What a binder meets on the ATP synthase epsilon subunit of Actinobaculum

The most distinctive residue of this site is an exposed phenylalanine at the end of a strand, a broad greasy ring with acidic residues close by. The target is the epsilon subunit of ATP synthase from Actinobaculum, a part of the enzyme's rotating stalk. Nothing here has been measured in the laboratory: the structures and the effects of every edit are computed.

Target sequence: MIHVDIVSQAGRMWEGTAESVVVTTETGETGILKNHQPLLALLVAGQVRVTDLDGTKHVFDCGEGFVTVDDNQVIIAVDAAHEVASSAA

Starting binder, an 82-residue minibinder: DDDDTDDTEKTIQEIIRKIAKFLRAILSGDVDPEEELEDFLENFGELFEKAKGNEELRRILQRAFEKFMRIILAIFRASKED

Structure prediction before any mutation:
């Protein structure tokens, strides 16, 4: 489907295959699905929500950054990322 | 033998692809960041030129470049650029 990388100055914070990912841009939340055209967009501080192929949702609090989309590969580069909705809770 | 229709939209998409691949390479640590950064800056400049006439795209590129440089330069400095 799509491959998602969430990265920061500390390295790769999350990597996986997803059905969709929702990011927060300057104009609002934007959803990215398979076969999305190439994209370069700015992210504001907010959540990144990844829905993996099993339907499991991974939610991250992220700082400012940007997202690139190409060939079903999504790279979210932010100054900080931390998972909020842990399965352990 | 490339005509004008092939030069604008496809070139913009190709440059975005190169930027995305550069980001992946830098973060994986598999490449020389100095050499890849120079190539990235050339591609970004070309993309900005190719976006002449697409005002919305040019605004996005300009803002993305500013944030990209802040984040990527911080990563370079943290990884031993200083």
């Amino acid at each position: 489907m799509i491959h998602v990388d969430i990265v920061s100055q500390a390295g790769r914070m999350w990597e996986g295959t997803a059905e969709s990912v929702v990011v927060t841009t300057e104009t609002g939340e934007t959803g990215i699905l398979k076969n999305h055209q190439p994209l370069l967009a700015l992210l504001v501080a907010g959540q990144v929500r990844v829905t993996d192929l099993d339907g499991t949702k991974h939610v991250f609090d992220c700082g400012e950054g940007f997202v690139t989309v190409d060939d079903n590969q999504v790279i979210i580069a932010v100054d900080a990322a931390h998972e909020v909705a842990s399965s352990a809770a | 033998d490339d005509d004008d229709t092939d030069d604008t939209e496809k070139t913009i998409q190709e440059i975005i692809r190169k930027i995305a691949k550069f980001l992946r390479a830098i973060l994986s640590g598999d490449v020389d960041p100095e050499e890849e950064l120079e190539d990235f800056l050339e591609n970004f400049g070309e993309l900005f030129e190719k976006a002449k006439g697409n005002e919305e795209l040019r605004r996005i590129l300009q803002r993305a470049f500013e944030k990209f440089m802040r984040i990527i330069l911080a990563i370079f400095r943290a990884s031993k650029e200083d």

That phenylalanine is F66 of the target. Around it lie greasy strand residues (L40, L42, A77, V78) and the acids E26, E64, D70 and D79. The starting binder covers the site with two helices. From helix 1, L23 rests on F66 and T68 while R17 pairs with D70. From helix 3, F68 also meets F66, and I71 covers A77 and V78. Each step below edits the parent sequence, which changes only when an edit is carried forward.

The first step is I16L + K21R + R63M. In the parent sequence, I16 on helix 1 sits against the target's P38 and L39, K21 only grazes D70, and R63 on helix 3 forms a salt bridge with E26 and lies over L42. Together the edits give a predicted loss, and the parent sequence stays. The model settles on no reliable arrangement, so the new contacts cannot be read. Losing the positive charge that faces E26 may contribute, but the three edits are not separated.

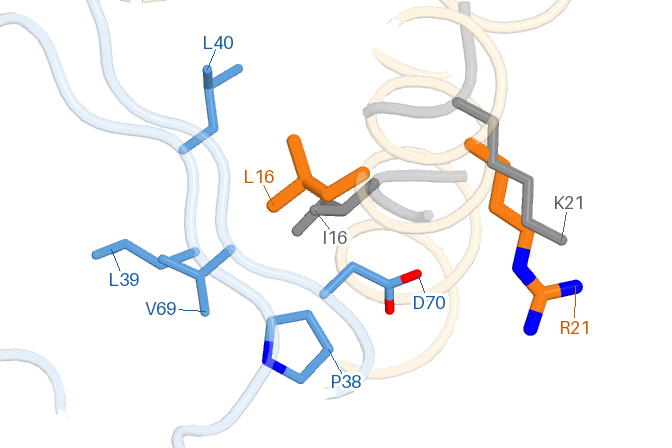
I16L and K21R near the target's P38, L39 and D70, with the old side chains in gray, the new ones in orange and the target in blue. The close-ups each come from a single predicted structure, whose polar contacts are dashed; some don't hold up in repeat predictions, and the text doesn't count them.

Next comes E55P, on helix 3. E55 has no steady contact with the target. The edit is predicted to be beneficial and is carried forward. P55 touches nothing on the target either, so the contacts do not explain the gain. An effect on the binder's own fold is possible, since proline stiffens the chain.

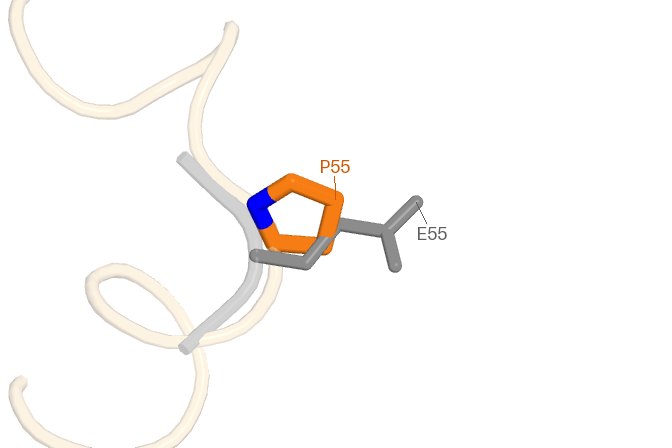
E55P, with the old binder laid onto the new pose and no target residue close enough to draw.

The following step reverses a charge: R70D. On helix 3, R70 forms a salt bridge with the target's D79. The edit is predicted to be neutral, and the parent sequence keeps R70. D70 of the binder now rests on Q9, and L23 loses its contact with T68. Placing an acid near D79 would be expected to cost something, so the contacts leave this result unexplained.

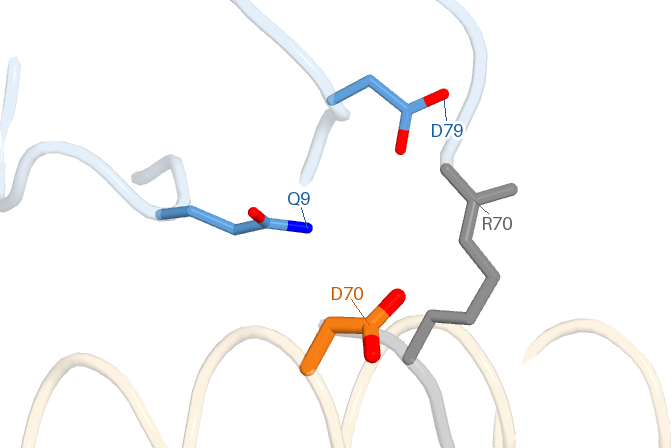
R70D beside the target's Q9 and D79.

K67H changes a helix 3 residue that pairs with E64 and lies against G65 and F66. Here there is a predicted gain, and H67 joins the parent sequence. The histidine still touches E64, G65 and F66, though the salt bridge is gone. A likely reason is that its flat aromatic ring suits the face of F66 better than lysine's flexible chain does.

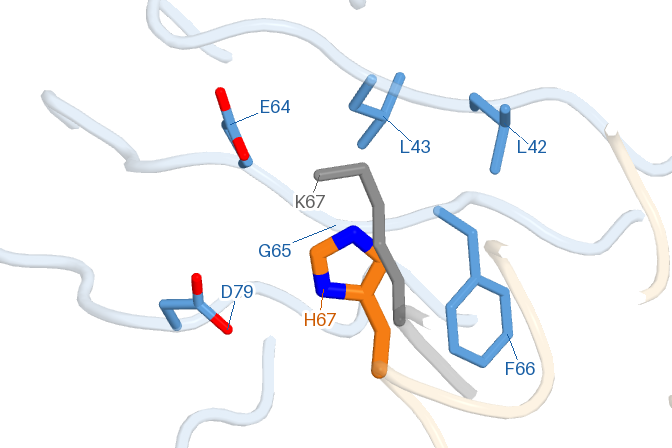
K67H beside the target's E64, G65 and F66.

I71A trims a helix 3 side chain that covers S8, A77 and V78. The edit is predicted to be deleterious, so I71 stays. A71 keeps no steady contact with the target. The loss fits the chemistry: alanine is too short to cover the greasy patch that isoleucine fills.

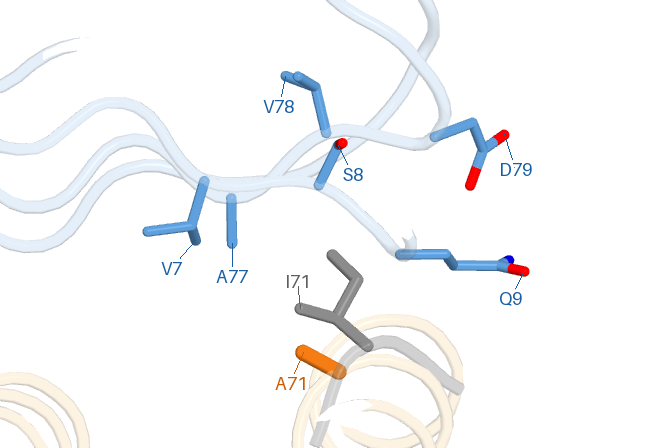
I71A beside the target's S8, A77 and V78.

R24W + R63F puts an aromatic residue on each helix. R24 on helix 1 forms a salt bridge with D70, hydrogen-bonds to that residue's backbone and lies along Q73 and I75; R63 now rests on L42 alone. The pair brings a predicted loss and is not kept. W24 moves to H3 and Q73, with a hydrogen bond to Q73, and F63 touches L42 and E64. Meanwhile H67 loses F66, and R70 loses its salt bridge with D79. Two bulky rings may disturb their neighbors, but neither edit can be blamed alone.

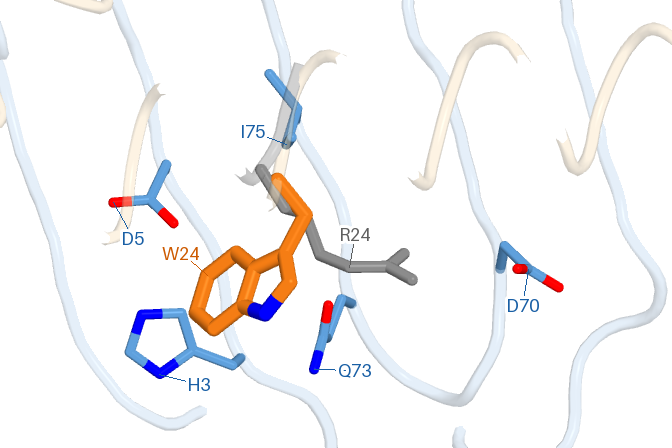
R24W near the target's H3, D70, Q73 and I75.

I15A + R24S shrinks two side chains on helix 1. I15 has no steady target contact, while R24 has the D70, Q73 and I75 contacts just described. The combination is predicted to be beneficial, and both edits are carried forward. A15 grazes L40 and S24 touches nothing, yet the surroundings shift: I16 now meets T68 and D70, and I19 meets F66. In exchange, R17 packs less closely on D70, and L23 leaves F66 and T68. Smaller side chains may let helix 1 settle differently, though the share of each edit is unknown.

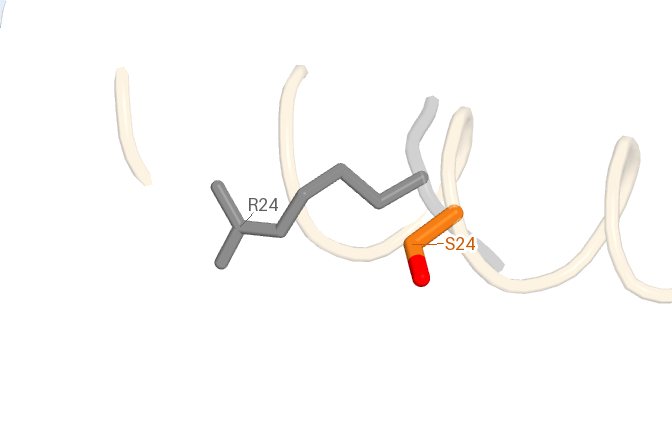
R24S, with the old binder laid onto the new pose and no target residue close enough to draw.

F22L + A78K + D82Q alters three places: F22 on helix 1, A78 on helix 3 and D82 at the end of the chain. None has a steady contact with the target. Together they yield a predicted gain, and all three enter the parent sequence. K78 lightly touches Q9 and A10, while L22 and Q82 remain clear of the target. Elsewhere, L27 gains R12 and I16 loses P38. These modest changes do not show which edit helps.

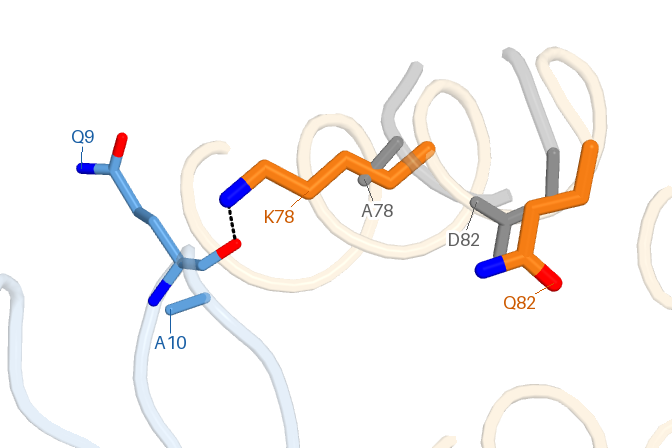
A78K and D82Q near the target's Q9 and A10.

I16L + A64I + H67N works closer to the center. I16 lies against T68 and D70, A64 on helix 3 against F66, and H67 against E64, G65 and F66, with a hydrogen bond to D79. The outcome is a large predicted loss, and the parent sequence is unchanged. Again no reliable pose emerges, so there are no new contacts to compare. Asparagine lacks the aromatic ring that H67 offers F66, which may matter, but the edits cannot be told apart.

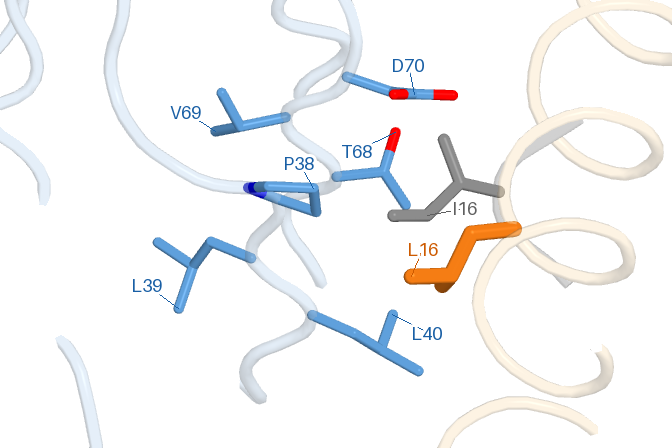
I16L near the target's P38, T68 and D70.

L23R places a charge on helix 1 where L23 rests on V7 and I75. It is predicted to be deleterious and is dropped. R23 keeps I75 and gains a salt bridge with D5, but it loses V7 and comes close to the target's R12, while L27 loses its contact with R12. Giving up greasy contact for a charge near another positive charge is a plausible cause.

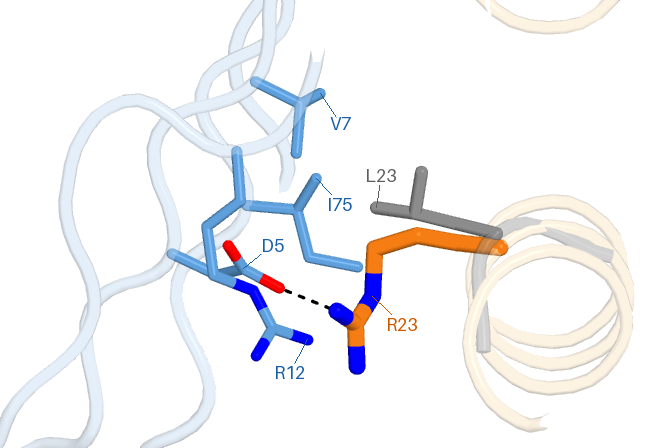
L23R near the target's D5, V7, R12 and I75.

L23I tests the same position with a side chain of equal size but different branching. L23 again starts out against V7 and I75. This too is a predicted loss, and L23 remains. I23 holds I75 but no longer reaches V7. Since both replacements give up V7, that contact may be part of what leucine provides.

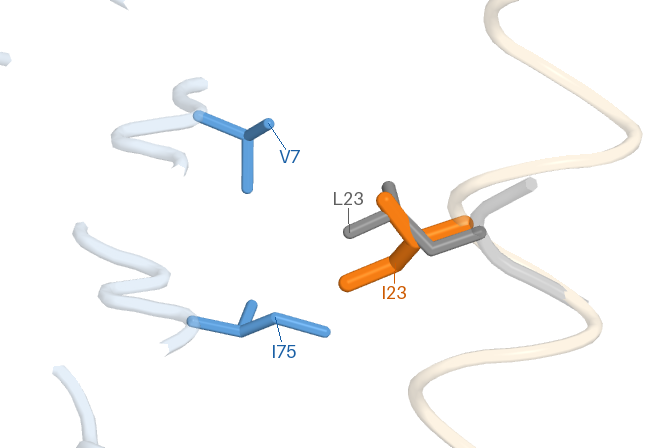
L23I beside the target's V7 and I75.

Q13R adds a charge near the start of helix 1, where Q13 lies against P38. The change is predicted to be neutral, and Q13 is retained. R13 stays on P38 and also forms a salt bridge with D70. The extra pairing brings no predicted benefit, perhaps because R17 already serves D70.

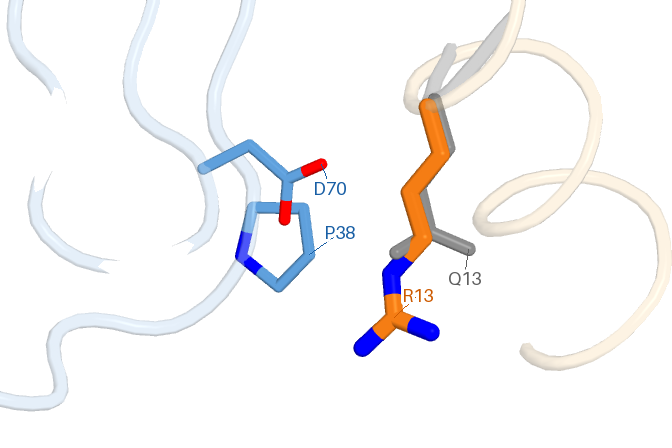
Q13R beside the target's P38 and D70.

R63K exchanges one positive side chain for another on helix 3, where R63 rests on L42. No real change is predicted; the edit is neutral and is not carried forward. K63 also rests on L42. Keeping both the charge and a long carbon chain probably explains the even result.

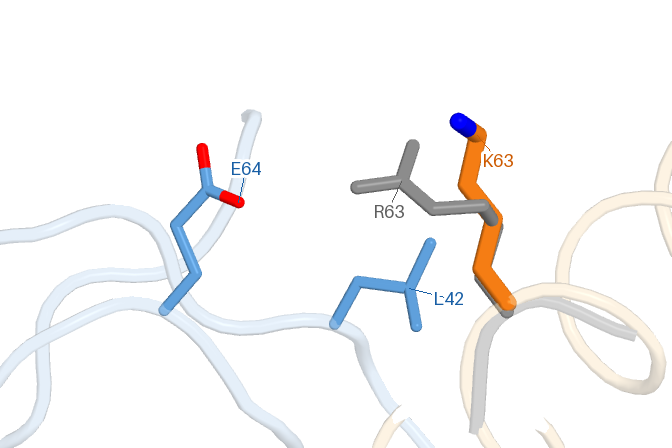
R63K near the target's L42 and E64.

D32Q + F48Y + K80A touches a loop, helix 2 and helix 3 in turn, and none of the three old residues has a steady target contact. The set is predicted to be neutral, so the parent sequence stands. The new residues do not reach the target either, which agrees with the flat outcome.

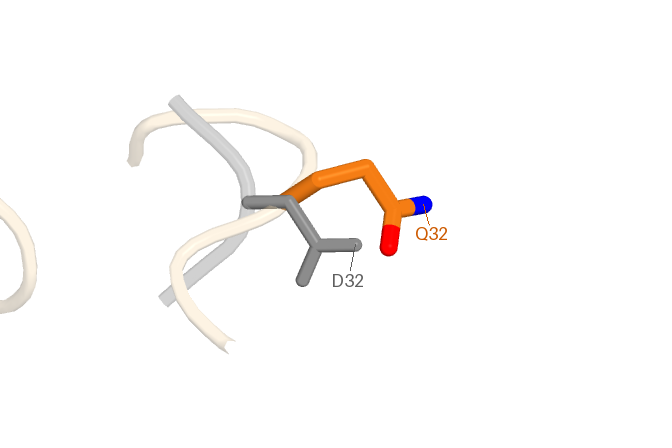
D32Q, with no target residue close enough to draw.

Q13K returns to the residue on P38, this time with lysine. It is predicted to be neutral, and Q13 stays. K13 keeps the P38 contact without forming a salt bridge to D70. As with arginine, holding on to P38 may be enough.

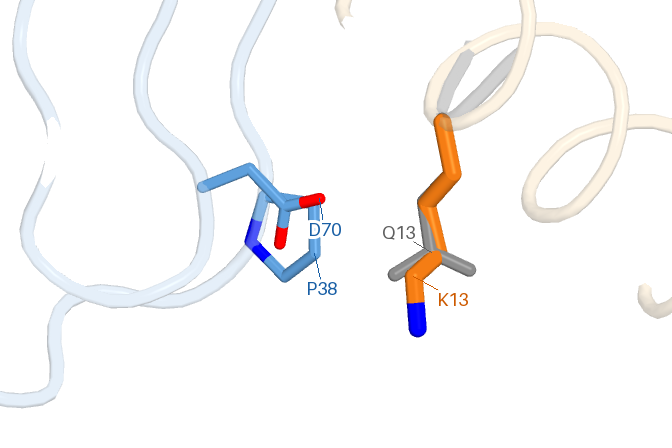
Q13K near the target's P38 and D70.

L61M + E81A edits two helix 3 residues: L61 only grazes L40, and E81 has no steady target contact. The pair is predicted to be neutral and is not carried forward. M61 grazes L40 just as before, and A81 touches nothing. P38 passes from Q13 to I16, a small exchange that fits an unchanged outcome.

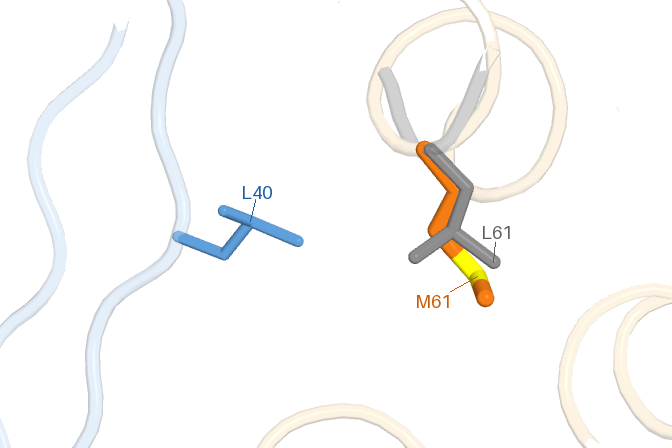
L61M beside the target's L40.

The strongest predicted design is therefore the parent sequence that carries E55P, K67H, I15A, R24S, F22L, A78K and D82Q. It is predicted to be far better than the starting binder, and its modeled interface is confident.

Final binder: DDDDTDDTEKTIQEAIRKIAKLLSAILSGDVDPEEELEDFLENFGELFEKAKGNPELRRILQRAFEHFMRIILAIFRKSKEQ

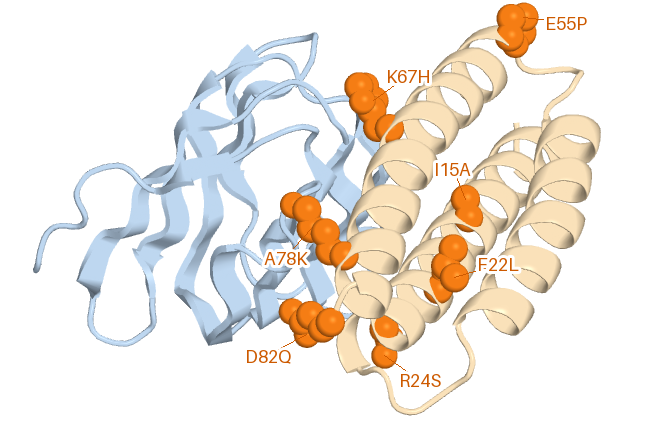
The whole final complex, target in pale blue and binder in pale orange, with the side chains that differ from the start as orange spheres.

What does this target want from a binder? The predictions favor greasy side chains over its greasy strands. I71 should stay large enough to cover S8, A77 and V78, and position 23 favors leucine, which reaches both V7 and I75; isoleucine and arginine there are both predicted to do worse. Around F66, the model gathers I19, A64, H67 and F68. Histidine is favored over lysine at position 67, and asparagine there appears only within a set that fares far worse.

The acids favor positive partners, with limits. R17 pairs with D70, R59 with E26 and R70 with D79, yet R70D is predicted to be neutral, so a salt bridge in the model does not guarantee a benefit. Position 63 accepts arginine or lysine over L42; methionine and phenylalanine appear only in losing combinations. Position 13 tolerates glutamine, arginine or lysine against P38.

Some cautions are less certain. I16L occurs in two losing sets, so isoleucine is the safer choice at position 16, and enlarging A64 carries a similar warning. At position 24, serine belongs to a favorable pair and tryptophan to an unfavorable one, which hints that a small residue suits that edge. Finally, E55P is a reminder that a position without any target contact can still shift the prediction.